Interviewer: The target is a glutathione peroxidase from Halomonadaceae, with this sequence: MKKIVATILVLAANSAWACPGYLDQTYRQLHSRDSINLCEAYEGQPMLVVNTASQCGFRGQFGELEELYQTYQDRGLAVVGFASDDFNQEADTEKEAADVCRVNYGVSFTMIAPTPVTGDNANPLFSMIRSQGEGPEWNFYKYVLNPEGALTASFPSRVAPSDEELVDAVESVLKQ

The starting minibinder is: RRRRSRRLLRALEFLEDMEEYFNEVLRNGDSDDSEGFSVEDLEYDLEQYRKYLQRIEEEDRRRR

The predicted pose of the binder on its target:
Amino acid sequence: MKKIVATILVLAANSAWACPGYLDQTYRQLHSRDSINLCEAYEGQPMLVVNTASQCGFRGQFGELEELYQTYQDRGLAVVGFASDDFNQEADTEKEAADVCRVNYGVSFTMIAPTPVTGDNANPLFSMIRSQGEGPEWNFYKYVLNPEGALTASFPSRVAPSDEELVDAVESVLKQ
Amino acid sequence: RRRRSRRLLRALEFLEDMEEYFNEVLRNGDSDDSEGFSVEDLEYDLEQYRKYLQRIEEEDRRRR
């Protein structure tokens, strides 16, 4: 009796929950040669994303963003600032920009080197935000992403990081 | 004869929101908003935004 040899095709299931393509992007860090991929760093974490400029009148919000980060980092909140000169309010050098946020305001959360956040050339994350009609109209717009990377809330510049509506949106995505 | 762009309409809405917020800050005088920024900083940003908006309006007009 001939034995029947069954070939079992084992498909390597990609067990990774695919991070959205707009988060699977590598960005250079502000005033650094180091880069970060947001998917590799923050997959499965809720995220607060902010477009920034060091010479903006709202620059005091750097301090409030740091306070919010310190409050929620142990509950898994990532905070990522995207420096940009799209509104003509960023410092002339990255060193100056880093001095403002890190030295003057004590920022310890991730800051990305200047990148487009508006228009057809927006970086992939802000291109996604723009495609949903939520693109920033000025500096210090704030965007809440859930653990799956979906945009759940957006806030204009005048809504401070300490504002109850923003804090509630952050609370709504923690440990979901 | 194109309609105003979506970008221009959103920028006009934002200007209106900023002006309303600035007036609220002026009315409240003793607000703790100074911890995040000063009245001078808000006034400066509002002025800079009006200049930015003028550029958007000019670009939109040339497209129409």

What is the site like?

Designer: Mostly loops, carrying the target's Gly57, Phe58, Phe87, Gln89, Glu137, Trp138 and Arg158, which the binder meets with two helices. Every structure and outcome here is computed, not measured.

Interviewer: The binder's Arg10 forms a salt bridge with the target's Glu137 and hydrogen-bonds to the backbone of Gly133 and Gly135. Would R10K mature affinity?

Designer: No, predicted affinity stays flat. Lysine keeps the charge, but its placement is uncertain.

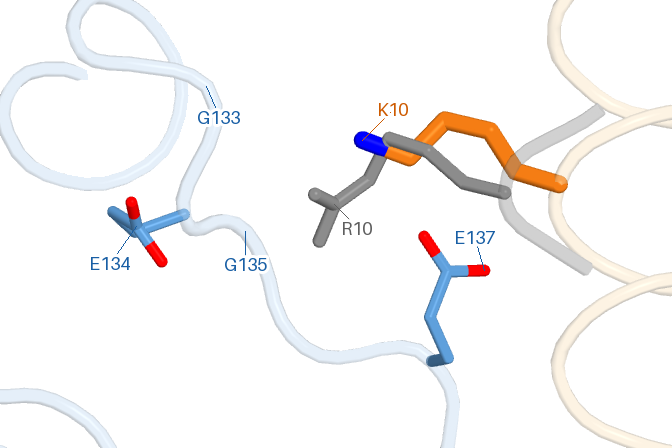
R10K near the target's Gly133, Gly135 and Glu137, with the old side chain gray, the new one orange and target residues blue. In every panel, a dashed line is a polar contact in that particular model; only those that persist from model to model count as bonds in the text.

Interviewer: The binder's Arg6 just grazes Gly133. Does R6Y make a better binder?

Designer: No, it's predicted to be no different. Tyrosine finds no lasting contact, and there was probably little to lose.

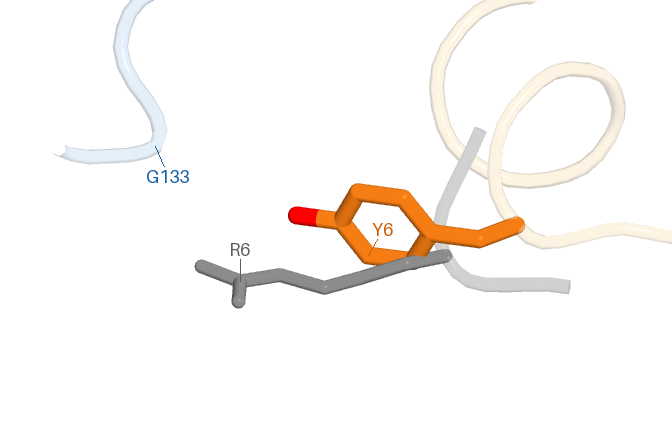
R6Y beside the target's Gly133.

Interviewer: The binder's Tyr52 rests against Phe87 and Trp138. Will Y52E engage the target more strongly?

Designer: No, about as strongly in the prediction. The modelled arrangement is too uncertain to say why.

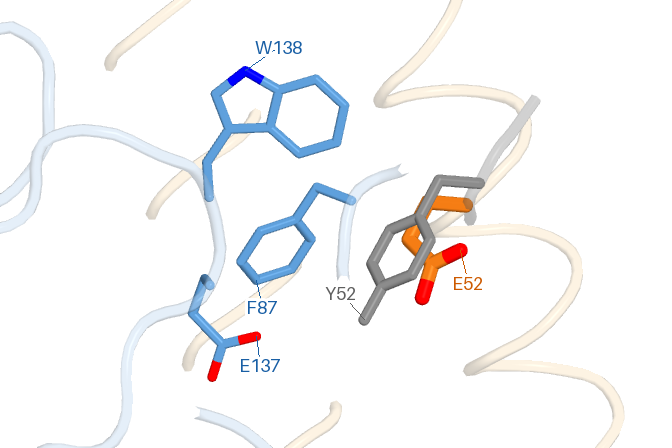
Y52E with the target's Phe87, Glu137 and Trp138.

Interviewer: Will the target be bound less tightly after R10F replaces the arginine paired with Glu137?

Designer: No, equally tightly, as computed. Phenylalanine has no reliable placement, but the tie suggests the charge is dispensable.

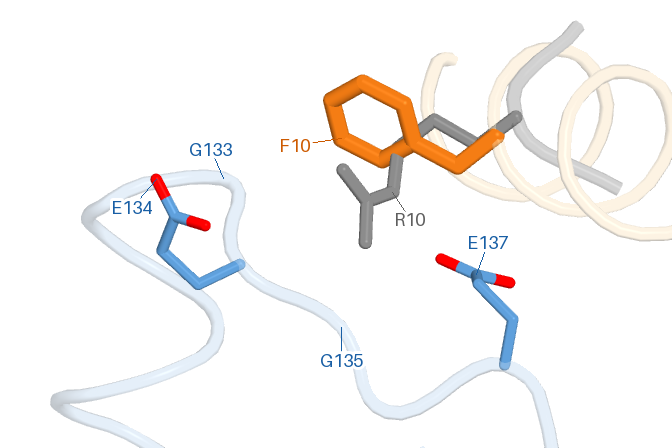
R10F near the target's Gly133, Gly135 and Glu137.

Interviewer: The binder's Asp41 touches Gly57 and forms a salt bridge with Arg59. Is D41W an affinity-maturing mutation?

Designer: No, modelled affinity holds level. Tryptophan lies against both residues, perhaps making up in packing for the lost charge pair.

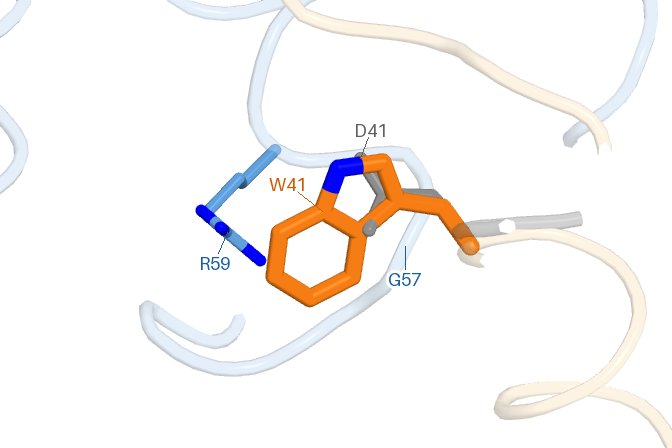
D41W with the target's Gly57 and Arg59.

Interviewer: The binder's Tyr49 leans on Trp138. Does Y49R improve the binder?

Designer: No, it's predicted to be worse, with no trustworthy pose. A charge may be unwelcome against this part of the ring.

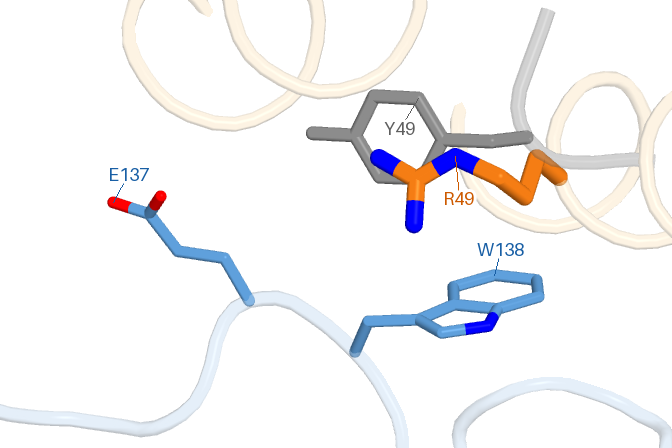
Y49R near the target's Glu137 and Trp138.

Interviewer: Will Y49N, at that same Trp138 contact, let it engage more strongly?

Designer: No, less strongly by prediction, and the pose is again doubtful. Asparagine is short and polar, probably a poor cover for an aromatic surface.

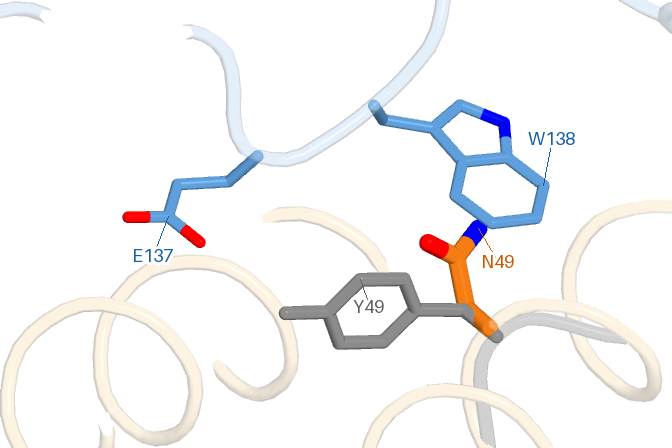
Y49N near the target's Glu137 and Trp138.

Interviewer: The binder's Tyr21 lies against Arg158. Will the hold be looser after Y21W?

Designer: No, tighter in the model, so this candidate becomes the current lead. Tryptophan keeps Arg158 and also reaches Phe58. Its larger ring system plausibly spans the cationic and aromatic side chains.

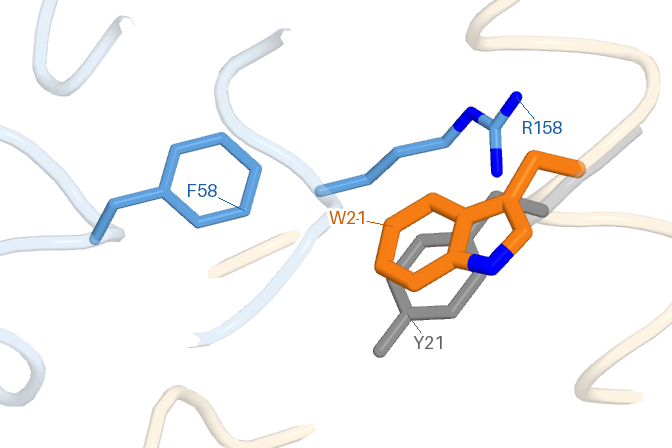
Y21W with the target's Phe58 and Arg158.

Interviewer: On that lead, would Y49M, replacing the tyrosine on Trp138, mature affinity?

Designer: Yes, predicted affinity rises, and the mutation joins Y21W in the current lead. Methionine also packs against Trp138. Being flexible and nonpolar, it may fit the ring better.

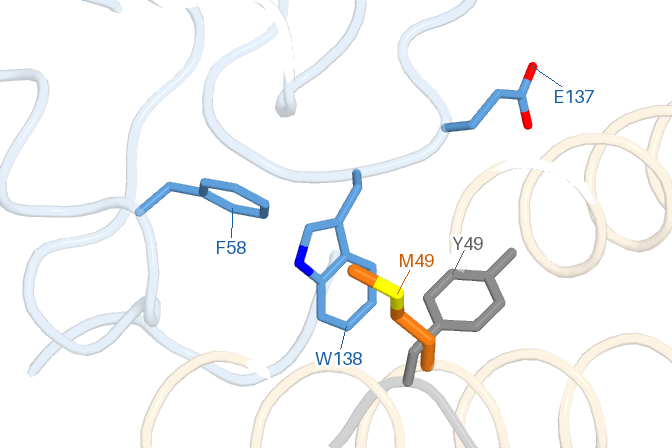
Y49M with the target's Phe58, Glu137 and Trp138.

Interviewer: Glu35, in the binder's loop, brushes the target's Glu64. Does E35R make a better binder?

Designer: No, it's computed to be much the same. Arginine forms a salt bridge with the target's Asp163, but an exposed pair on a loop may be worth little.

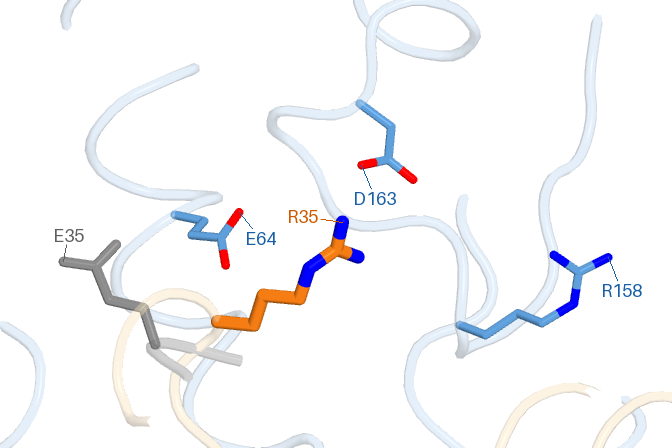
E35R with the target's Glu64, Arg158 and Asp163.

Interviewer: In the current lead, Arg10 still pairs with Glu137. Will R10N strengthen engagement?

Designer: No, expected strength is about equal. Asparagine hardly reaches Glu137, again suggesting that this bridge adds little.

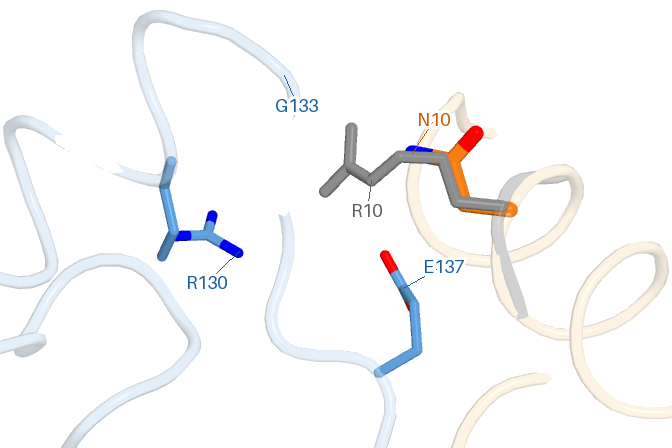
R10N near the target's Arg130, Gly133 and Glu137.

Interviewer: Met49 now sits on Trp138. Will the target be bound less tightly after M49Q?

Designer: Yes, less tightly, the prediction says. Glutamine still touches Trp138, and the binder's Asp45 gains contact with Gly57. Since glutamine is about methionine's size, its polarity is the likely drawback.

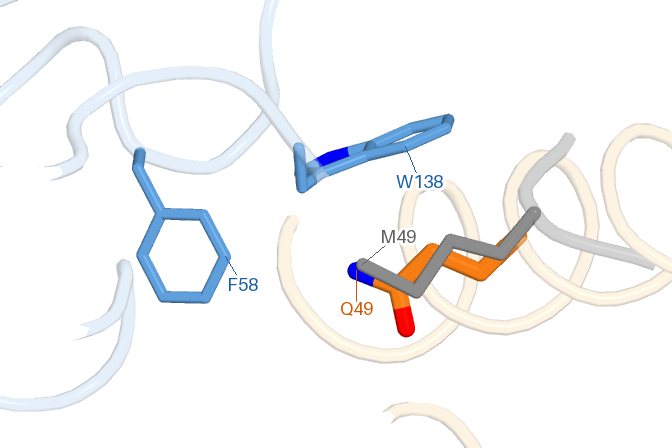
M49Q with the target's Phe58 and Trp138.

Interviewer: Would Y52V, replacing the ring against Phe87 and Trp138, mature affinity?

Designer: No, it erodes predicted affinity. Valine loses Phe87 and only skims Trp138, so it seems too short. Elsewhere, the binder's Leu42 replaces Asp41 against Gly57, and Arg10 gains a hydrogen bond to the Gly135 backbone.

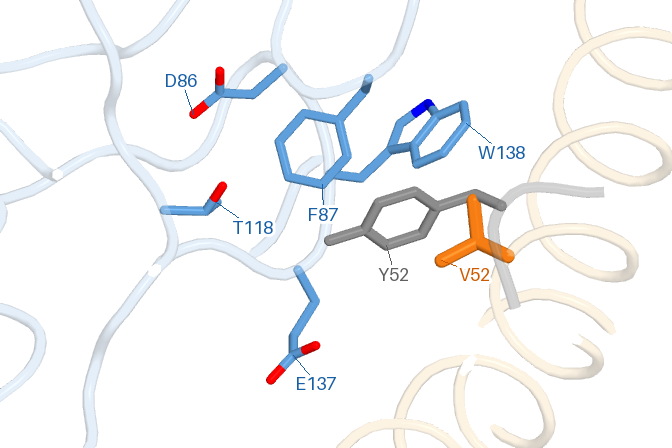
Y52V with the target's Phe87, Glu137 and Trp138.

Interviewer: Does R10A, cutting back the arginine that pairs with Glu137, make a better binder?

Designer: No, the model finds it no different. Alanine scarcely meets Glu137, so a long side chain appears unnecessary here.

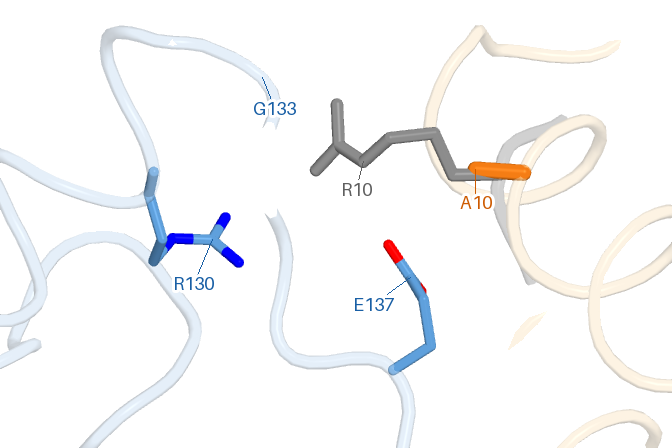
R10A near the target's Arg130, Gly133 and Glu137.

Interviewer: The binder's Asp17 has a salt bridge with Arg158. Will D17Q engage the target more strongly?

Designer: No, less strongly, as modelled. Glutamine keeps no stable contact, and the binder's Met18 loses Arg158 too. The negative charge may hold that arginine where neighboring residues can pack against it.

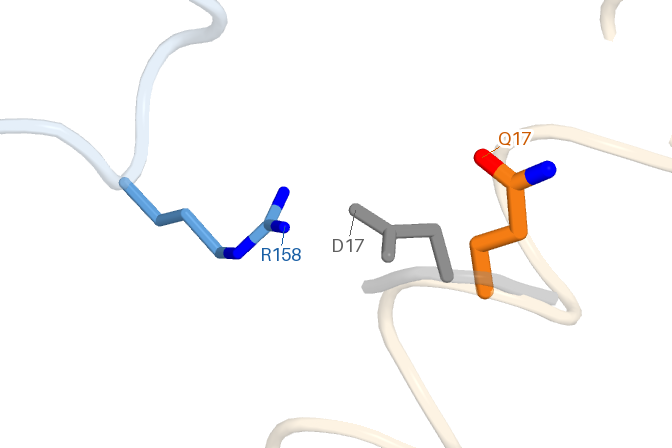
D17Q beside the target's Arg158.

Interviewer: The binder's Asp45 touches Cys56 and hydrogen-bonds to Gln89, Trp138 and the Gly57 backbone. Will binding be looser after D45N?

Designer: Yes, it's predicted to be far looser, with no dependable pose. Asparagine has nearly the same shape, but removes the charge and turns an acceptor into a donor. That probably disrupts a network built around the carboxylate.

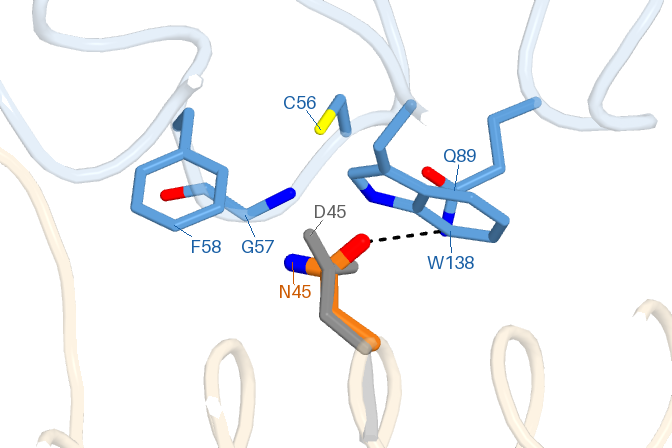
D45N with the target's Cys56, Gly57, Gln89 and Trp138.

Interviewer: Would R10I, in place of the salt bridge to Glu137, mature affinity?

Designer: No, computed affinity falls. Isoleucine packs against Glu137, and the contacts don't explain the drop. Losing the charge is an unlikely cause, since other neutral residues are tolerated.

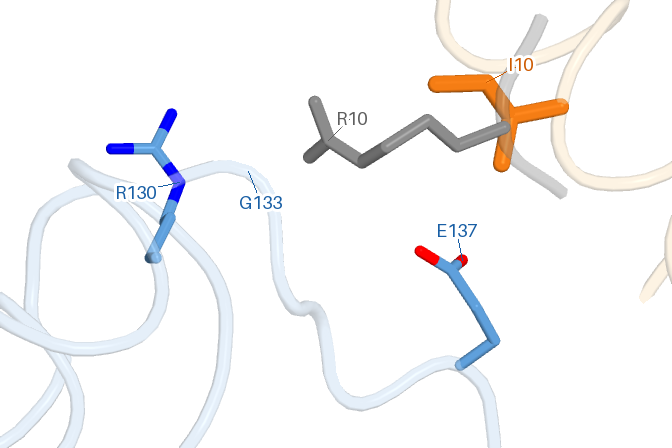
R10I near the target's Arg130, Gly133 and Glu137.

Interviewer: Does Y52R, changing the tyrosine on Phe87 and Trp138, make a better binder?

Designer: Yes, a far better one by prediction, and it becomes the current lead. Arginine keeps both aromatic contacts and adds a salt bridge and a backbone hydrogen bond to Glu137, though the binder's Asp41 leaves Gly57. Its flat, charged tip probably suits a spot where rings adjoin an acid.

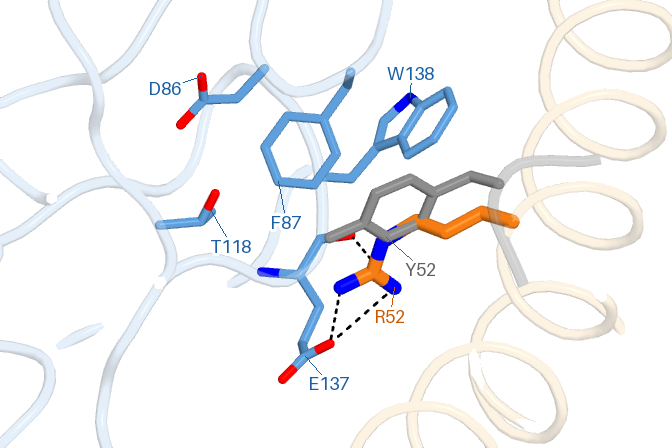
Y52R with the target's Phe87, Glu137 and Trp138.

Interviewer: With Arg52 touching Phe87, Trp138 and Glu137, will R52K engage more strongly?

Designer: No, less strongly in the prediction. Lysine keeps the bonds to Glu137 but loses the packing on both rings, which suggests that charge alone cannot match arginine.

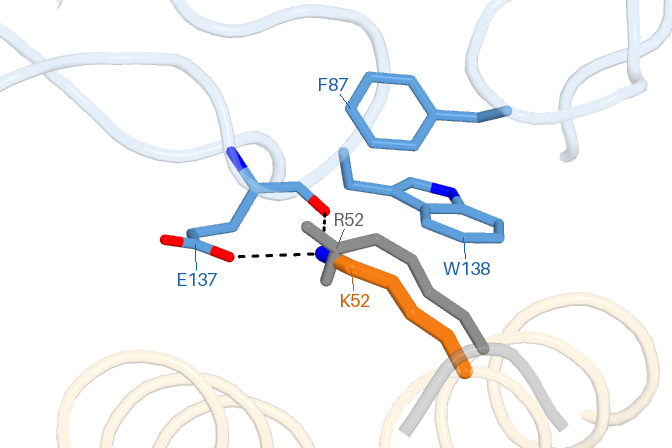
R52K with the target's Phe87, Glu137 and Trp138.

Interviewer: Which candidate is best overall?

Designer: The one carrying Y21W, Y49M and Y52R. It is predicted to bind far better than the start, with a confidently modelled interface: RRRRSRRLLRALEFLEDMEEWFNEVLRNGDSDDSEGFSVEDLEYDLEQMRKRLQRIEEEDRRRR

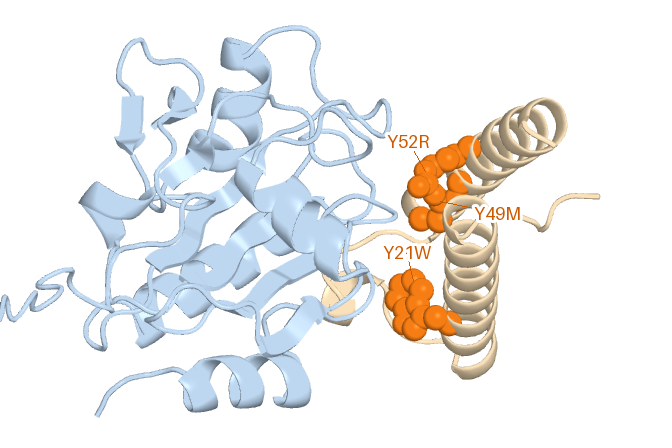
The final complex, with the target pale blue, the binder pale orange and the mutated side chains as orange spheres.

Interviewer: What does this target want from a binder?

Designer: The predictions favor surrounding the target's Trp138. On the binder's second helix, that means aspartate at 45 for hydrogen bonds, flexible nonpolar methionine at 49, and arginine at 52 to join Phe87, Trp138 and Glu137. The binder's Phe14 and Gln48 also pack against Trp138, though neither is varied here. On the first helix, the predictions favor a negative charge at 17 for Arg158 and tryptophan at 21 spanning Arg158 and Phe58.

They disfavor neutral amides at 17 or 45, polar or charged residues at 49, valine or lysine in place of Arg52, and isoleucine at 10. Position 10 is otherwise tolerant, and the mutations tried at 6, 35 and 41 make little predicted difference.